# Reading the interface between a minibinder and a lamin tail domain

The target is the LTD domain of human lamin tail domain-containing protein 1. Its binding site is a surface of strands and adjoining loops, against which a 63-residue minibinder lays two helices.

Target sequence: EVGQFTSSSLGDVEIAEVNVKGLFVKLINSSLDKEMAIGDHILQQNVNGQTISLYRFLPNIVMQANSTVTVWAAASEAKHQPPSDFLWKEQDKFRASPDCITILCKPNGQAIAWYTPIH

Starting binder: MSRLEQRIAAIRRIIRQFQRYLARKAAEGGPQDEEEAEQIRNAQNALAILQEFLRRALAEQQQ

The two are predicted to dock like this:
């Protein structure tokens, strides 16, 4: 189902999965009682140091406690249904290979979570 | 290998990728335009944060 990966986060919002077919990235708010503002946060991917994709959430997006948010690539053909599902029409697929690190950043660019496949 | 050891190894591998990229750009005389300057800034920011995550993982390993 989900390939081997490693990740970590400074807080309750984590990158739970980058789909092995590149169809989506899933975030999870693991707090049982705190909602988390993710408006203007950036989901980016880097390969060999270079940023190869960068998705910015619209302002005023909030993750409820114990919930997930999925950003879907265009190839998924998913529907855009905020606040749980966001369609990124400009990106055909996310990079899901071990040479890629996926990073969630605050609006100021400070990373708060990262994710990379292992093998 | 433990999950923590796997995390440390992965962070180190990714840090080396960023360091190589930045070293290459420095050897080329720095950015040639604004787009490349932004790429370098993004890489520098990411490297700094990954180094902090590495420090935390190493500290956790000693507990």
């Amino acid at each position: 189902e989900v390939g081997q990966f490693t990740s970590s986060s400074l807080g309750d919002v984590e990158i739970a999965e980058v789909n092995v077919k590149g169809l989506f990235v899933k975030l999870i708010n693991s707090s049982l009682d705190k909602e988390m503002a993710i408006g203007d946060h950036i989901l980016q991917q880097n390969v060999n140091g270079q940023t190869i994709s960068l998705y910015r959430f619209l302002p005023n997006i909030v993750m409820q406690a114990n919930s997930t948010v999925t950003v879907w690539a265009a190839a998924s053909e998913a529907k855009h249904q905020p606040p749980s599902d966001f369609l990124w029409k400009e990106q055909d697929k996310f990079r899901a290979s071990p040479d890629c690190i996926t990073i969630l950043c605050k609006p100021n660019g400070q990373a708060i979570a990262w994710y990379t496949p292992i093998h | 290998m433990s999950r923590l050891e796997q995390r440390i190894a992965a962070i180190r591998r990714i840090i080396r990728q960023f360091q190589r990229y930045l070293a290459r750009k420095a050897a080329e005389g720095g950015p040639q335009d604004e787009e490349e300057a932004e790429q370098i800034r993004n890489a520098q920011n990411a490297l700094a944060i990954l180094q902090e995550f590495l420090r935390r993982a190493l500290a956790e390993q000693q507990q």

All structures and binding effects described here are computed, and none is measured in a laboratory. Each variant is built from, and compared with, the best design so far, called the template.

## Helix 1, from the Gly49 loop to Trp114

Is the variant with histidine in place of the binder's Tyr21 better, worse or tied? Prediction: worse. Both rings rest on target Gly49 and Gln50, but binder Gln39 loses its packing and backbone hydrogen bond with target Thr51. That loss may matter more than the contacts gained elsewhere. Tyrosine stays.

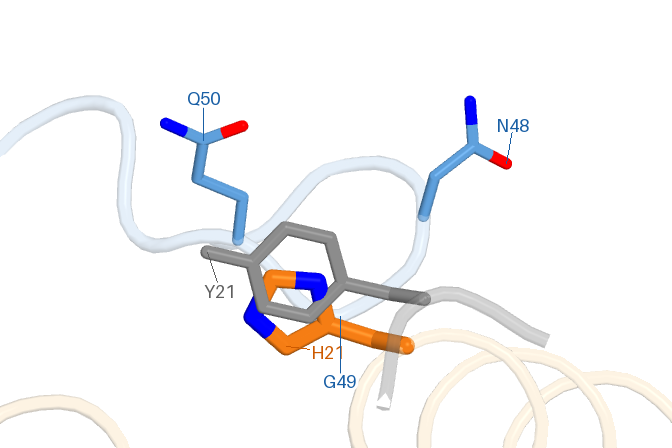
Histidine in place of Tyr21 beside target Gly49 and Gln50, with the old side chain gray, the new one orange and target residues blue. The close-ups each come from a single predicted structure, whose polar contacts are dashed; a bond that most other predictions lack is treated as absent in the text.

What happens to binding with phenylalanine in place of Tyr21? Prediction: improved binding. The change removes only a hydroxyl, and the ring still covers target Gly49 and Gln50. Binder Ile14 also picks up target Thr116, and binder Ile49 reaches target Leu10. Perhaps the hydroxyl sits awkwardly here, and without it the helices settle differently. Phe21 enters the template.

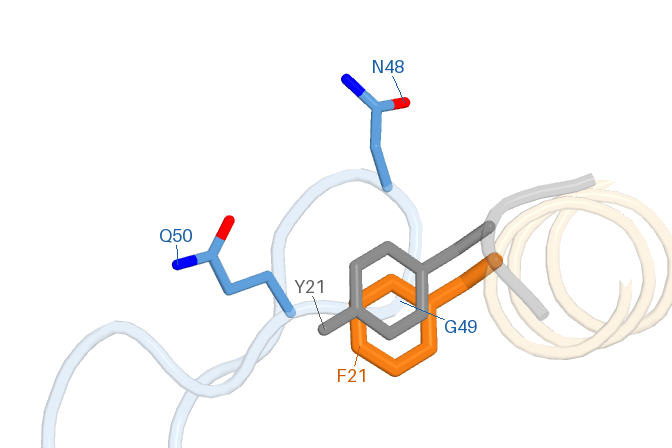
Phenylalanine in place of Tyr21, beside target Asn48, Gly49 and Gln50.

Is binding increased, decreased or unchanged by methionine in place of Arg13? Prediction: decreased. Arginine only brushes target Pro98 and Pro117 in this template, while methionine finds no lasting partner, and binder Gln17 slips off target Asn48. In the starting design, arginine donates a hydrogen bond to the Pro98 backbone. Methionine cannot, which may explain the drop. Arg13 stays.

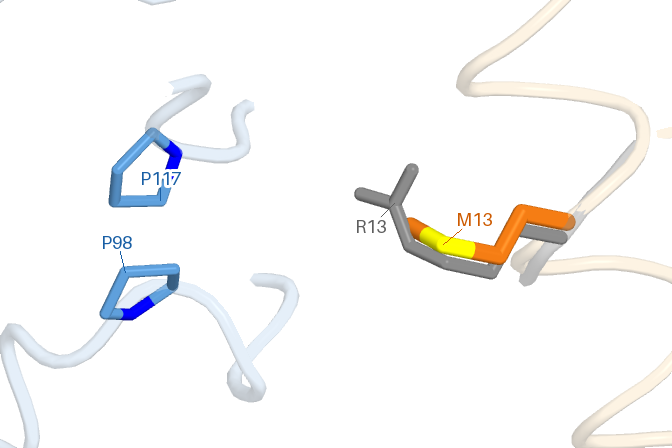
Methionine in place of Arg13, near target Pro98 and Pro117.

Is the binder improved by histidine in place of Arg7? Prediction: it appears so. Arginine simply leans on target Trp114. Histidine keeps that contact, meets target Ser7, and hydrogen bonds to target Thr6 and Ser8. Its compact ring can both donate and accept hydrogen bonds, which plausibly suits these hydroxyl-bearing residues. His7 is carried forward.

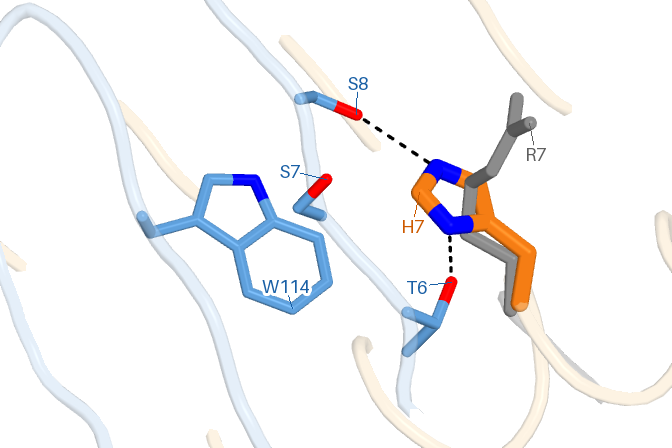
Histidine in place of Arg7, with target Thr6, Ser7, Ser8 and Trp114.

Does asparagine in place of Gln17 compromise recognition of the target? Prediction: no, recognition is essentially unaffected. The amide is one carbon shorter but still reaches target Asn48, so the extra length seems unnecessary. A tie leaves the template as it is.

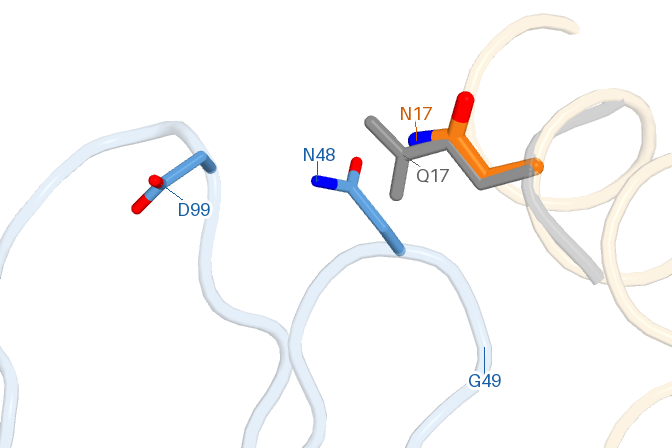
Asparagine in place of Gln17, near target Asn48, Gly49 and Asp99.

## The nonpolar surface around Ile101 and Trp114

Where does a variant with tyrosine in place of Ala10 and phenylalanine in place of Ile49 land relative to the template? Prediction: far below it. On helix 1, alanine hardly meets the target, whereas tyrosine presses on its Trp114 and His119. On helix 2, phenylalanine extends isoleucine's contacts with target Leu10 and Ala111 to Ile112, Ala113 and Trp114.

Meanwhile, binder His7 loses target Ser8 and Trp114, and binder Arg13 loses its bond to target Pro98. Two added rings may crowd Trp114, although their effects cannot be separated here. Neither is kept.

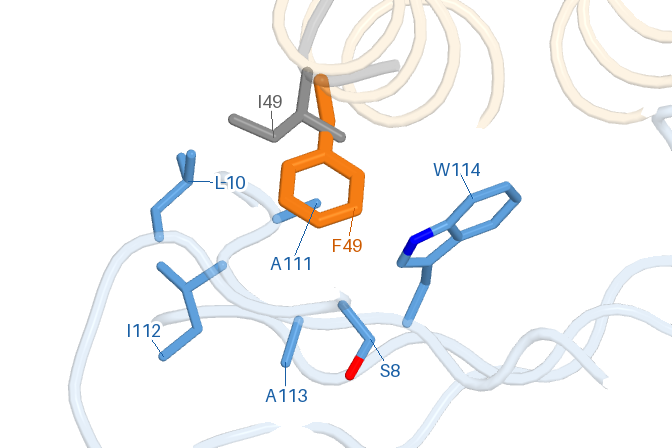
Phenylalanine in place of Ile49, with target Leu10 and Ala111 through Trp114.

Is methionine in place of Phe53 better, worse or a tie? Prediction: far worse. The helix 2 ring spans target Ser8, Ser9, Leu10 and Trp114. With methionine, the binder cannot be placed reliably, so there are no new contacts to interpret. Losing the broad ring may matter in this template, but the cause is uncertain. Phe53 stays.

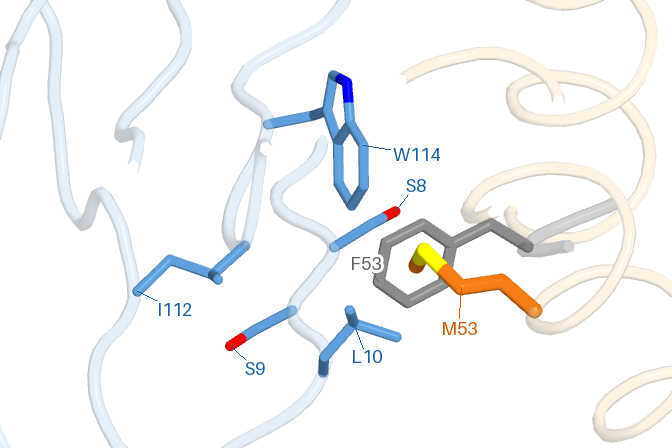
Methionine in place of Phe53, with target Ser8, Ser9, Leu10 and Trp114.

How does binding respond to phenylalanine in place of Ile14 together with leucine in place of Ile49? Prediction: improved binding. Phe14 keeps target Ile101 and Thr116 and adds the loop residues Asp99 and Cys100. Leu49 keeps target Leu10 and Ala111 and adds the strand from Ile112 to Trp114. Binder Gln17 also gains a hydrogen bond to the target's Asn48 backbone. Broader nonpolar packing from both helices is a likely explanation, and both changes enter the template.

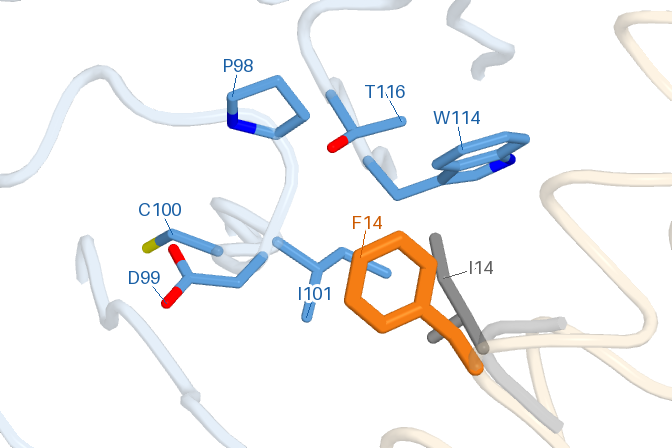
Phenylalanine in place of Ile14, with target Asp99, Cys100, Ile101 and Thr116.

## The Gly49 loop and the Leu10 patch

Does binding rise, fall or hold with leucine in place of Phe21 and methionine in place of Leu49? Prediction: it holds about level. Leucine covers target Gly49 and Gln50 as the ring does. Methionine trades target Leu10 for Ile103 while keeping Ala111 through Trp114. These nonpolar substitutes seem to do a similar job together, and neither is adopted.

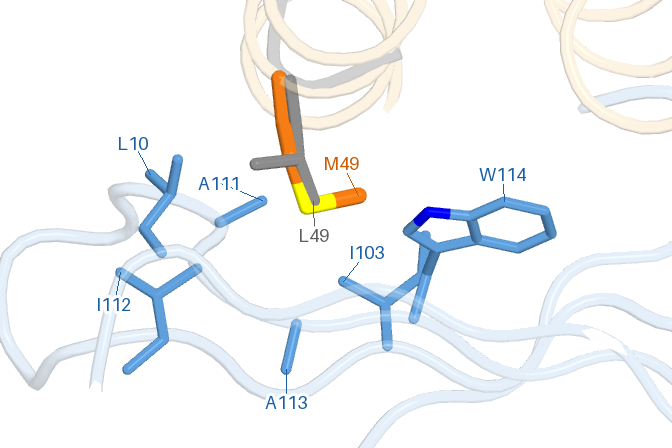
Methionine in place of Leu49, with target Leu10, Ile103 and Ala111 through Trp114.

Does asparagine in place of Phe21 improve the binder? Prediction: it appears not; little changes. Asparagine still touches target Gly49 and now hydrogen bonds to its backbone and to target Gln50. Those bonds may compensate for the missing ring, suggesting that this loop accepts polar as well as nonpolar partners. Phe21 remains.

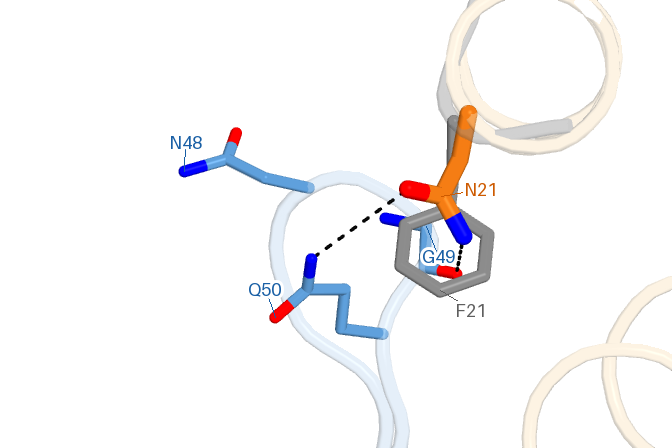
Asparagine in place of Phe21, beside target Asn48, Gly49 and Gln50.

Is recognition compromised by phenylalanine in place of Leu49 plus valine in place of Phe53? Prediction: no, it is about the same. Phe49 matches leucine's contacts. Valine keeps only target Trp114, giving up Ser8, Ser9 and Leu10, while binder Arg56 moves onto Leu10. The template is unchanged. Since Phe49 is tolerated here, suspicion for the earlier steep drop shifts toward Tyr10, although the surrounding residues differ.

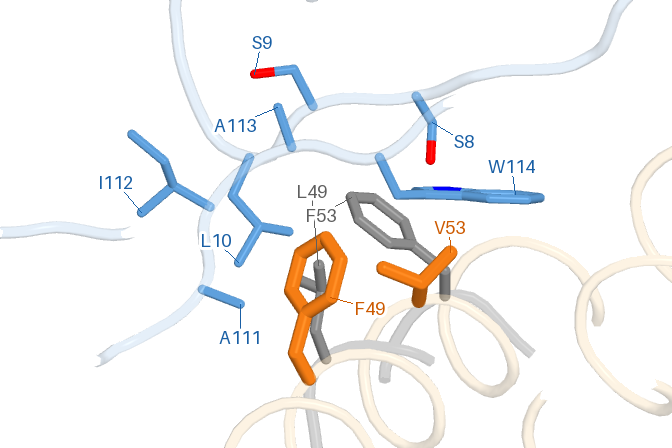
Phenylalanine in place of Leu49 and valine in place of Phe53, with target Ser8 through Leu10 and Ala111 through Trp114.

Where does isoleucine in place of Leu49 land against the template? Prediction: on par. Restoring the starting residue shrinks this position's footprint to target Leu10 and Ala111. Leucine stays, but its extra reach along the strand looks dispensable when the binder has Phe14.

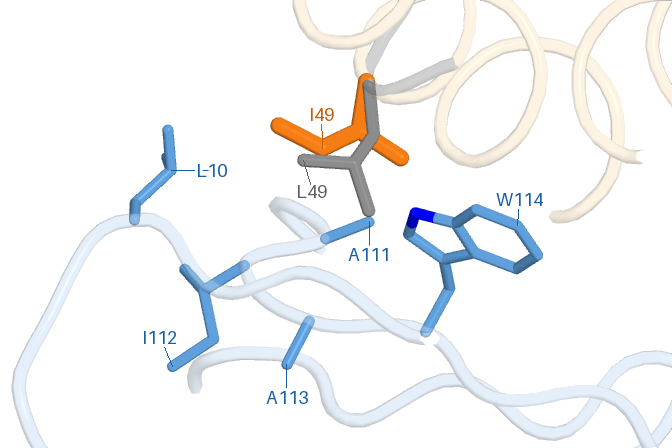
Isoleucine in place of Leu49, with target Leu10 and Ala111 through Trp114.

Is isoleucine in place of Ala46, paired with leucine in place of Phe53, better, worse or tied? Prediction: tied. On helix 2, isoleucine settles against target Ile103, which alanine only grazes. Leucine retains target Ser8 and Leu10 but releases Ser9 and Trp114. A gain may offset a loss, or both changes may be neutral. Neither is carried forward.

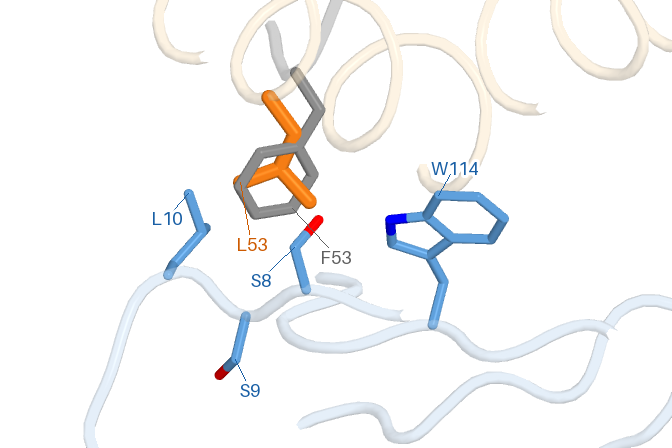
Leucine in place of Phe53, with target Ser8, Ser9, Leu10 and Trp114.

What is the binding outcome of arginine in place of His7 and alanine in place of Phe53? Prediction: roughly unchanged binding. Arginine keeps target Trp114 without the bonds to Thr6 and Ser8, and alanine scarcely reaches Ser8 or Trp114. Binder Arg56 again covers target Leu10, which could help. Still, the contacts do not explain why this pair is tolerated when Met53 fares so poorly in an earlier template. His7 and Phe53 remain.

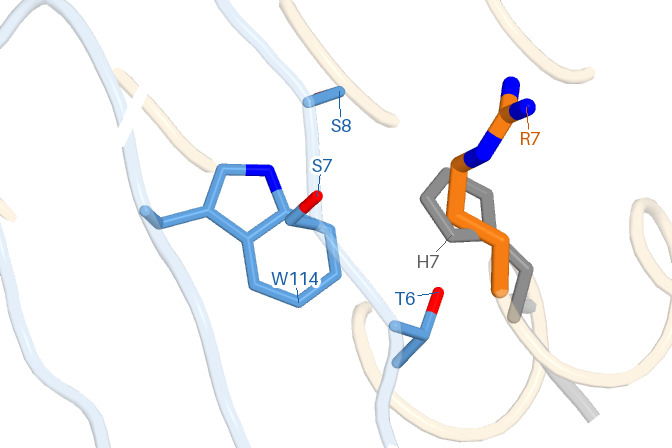
Arginine in place of His7, with target Thr6, Ser7, Ser8 and Trp114.

## Across the site, from Thr51 to Ile118

Is binding increased, decreased or unchanged with valine in place of Glu38 and alanine in place of Asn42? Prediction: essentially unchanged. Both sit on helix 2. Valine drops glutamate's faint contact with target Leu54, and alanine gives up asparagine's packing against target Gln44 and hydrogen bond to Thr51. Such polar contacts may be worth little because water can replace them. The template stands.

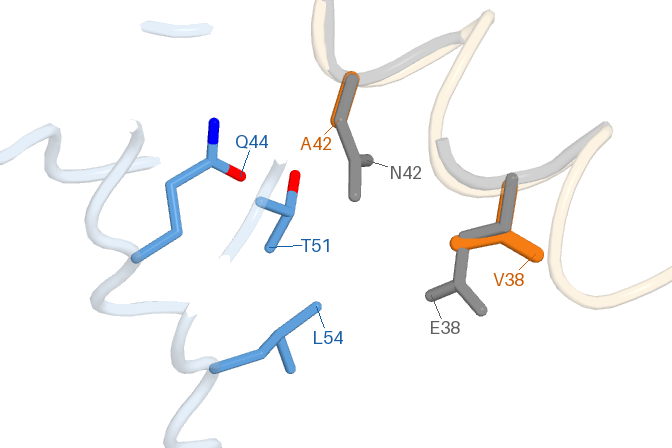
Valine in place of Glu38 and alanine in place of Asn42, near target Gln44, Thr51 and Leu54.

Is the binder improved by isoleucine in place of Phe14? Prediction: it appears not; binding is about the same. Isoleucine holds target Ile101 and Thr116 but loses Asp99 and Cys100. Phe14 and Leu49 can therefore each be reverted alone at little predicted cost, so neither earns sole credit for their joint gain. Both stay.

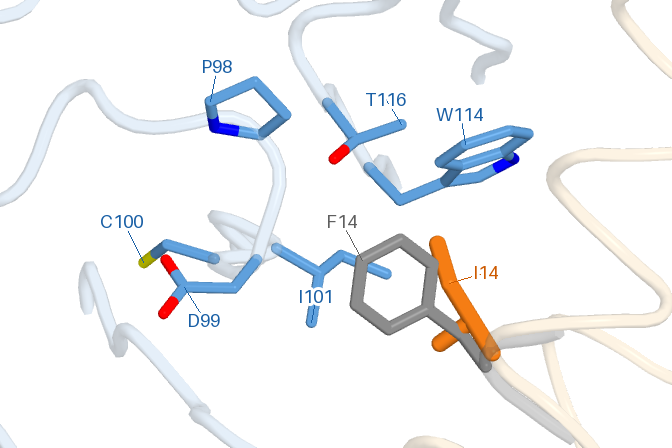
Isoleucine in place of Phe14, with target Asp99, Cys100, Ile101 and Thr116.

Do glutamine in place of Phe21 and tryptophan in place of Leu50 compromise recognition? Prediction: yes, severely. Glutamine hydrogen bonds to the target's Gly49 backbone but leaves its Gln50. On helix 2, tryptophan meets target Ile101 and Trp114, just as leucine does, while binder Phe14 loses target Asp99 and Cys100. Because asparagine is tolerated at position 21, crowding by the bulky tryptophan seems the likelier cause, though no variant isolates it. Both changes are dropped.

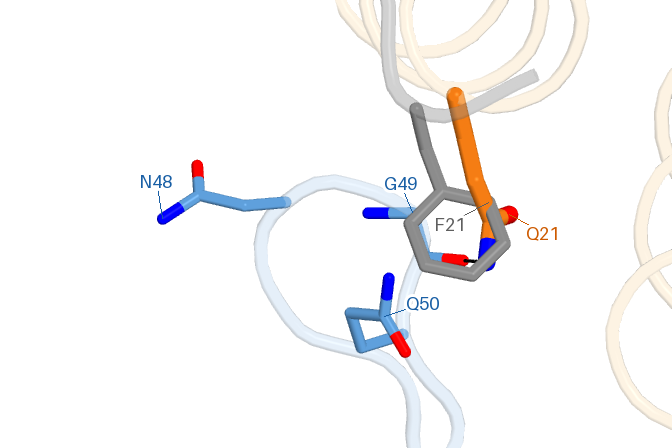
Glutamine in place of Phe21, beside target Asn48, Gly49 and Gln50.

Where does tyrosine in place of Phe21 land relative to the template? Prediction: below it. The ring still lies on target Gly49 and Gln50, but binder Gln39 loses its bond to the target's Thr51 backbone. A new salt bridge between binder Glu38 and target Arg56 does not rescue the variant. Phenylalanine stays, having outranked tyrosine in two settings, though the ring's own contacts do not reveal why.

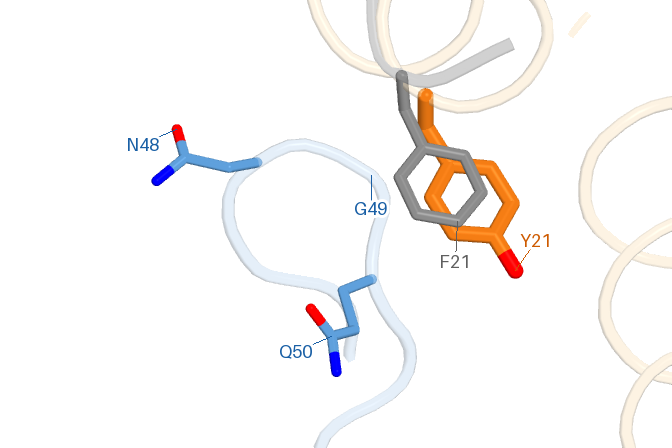
Tyrosine in place of Phe21, beside target Asn48, Gly49 and Gln50.

Is isoleucine in place of Gln6 better, worse or a tie? Prediction: a tie. Either side chain rests against target Ile118 from near the start of helix 1. Making this contact more nonpolar brings no apparent benefit, and Gln6 remains.

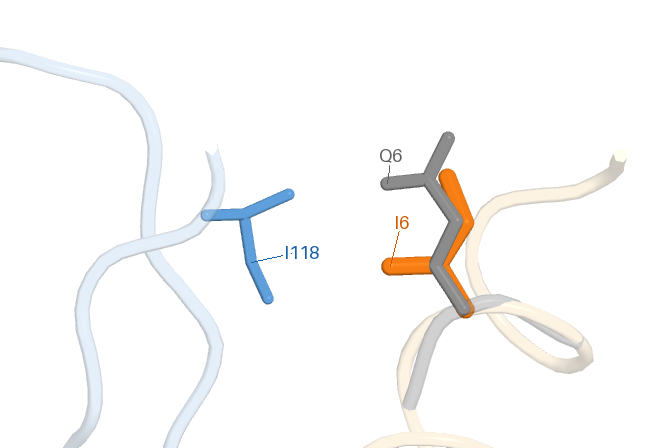
Isoleucine in place of Gln6, beside target Ile118.

## The whole interface

The best design overall carries His7, Phe14, Phe21 and Leu49. It is predicted to bind far better than the starting design, with a confidently modelled interface.

Final binder: MSRLEQHIAAIRRFIRQFQRFLARKAAEGGPQDEEEAEQIRNAQNALALLQEFLRRALAEQQQ

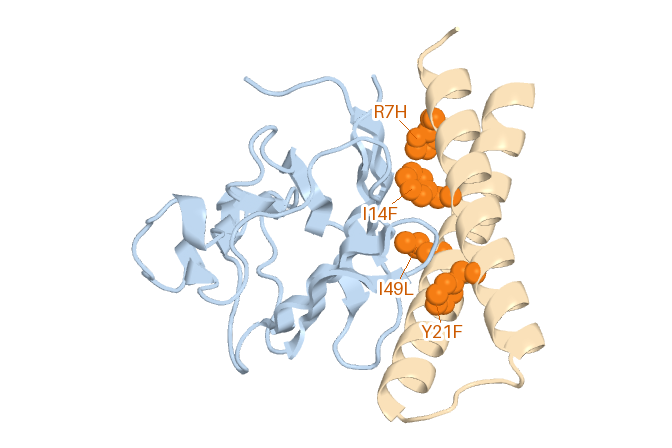
The final complex, with the target pale blue, the binder pale orange and side chains that differ from the start as orange spheres.

The predictions favor a nonpolar core over the target's Ile101, Trp114 and Leu10, supplied by binder Ile11, Phe14, Phe18, Leu49, Leu50 and Phe53. They support keeping at least one of Phe14 and Leu49, and position 49 accepts several nonpolar shapes alongside Phe14. Phenylalanine is the safest choice at 53, since smaller residues tie there but are tried only with a second change.

Around that core, the predictions favor arginine at binder position 13, near the target's Pro98 backbone, and histidine at 7, facing target Thr6 and Ser8, although histidine's advantage may depend on context. At 21, phenylalanine packing and asparagine hydrogen bonding serve the target's Gly49 loop about equally well. Binder positions 6, 17, 38 and 42 tolerate the changes tried.

The predictions argue against tyrosine or histidine at 21, methionine at 13 or 53, and the pairs Tyr10 with Phe49 and Gln21 with Trp50. Both pairs add bulk near target Trp114 while other binder residues lose contacts, which suggests that extra packing should leave room for the side chains already there.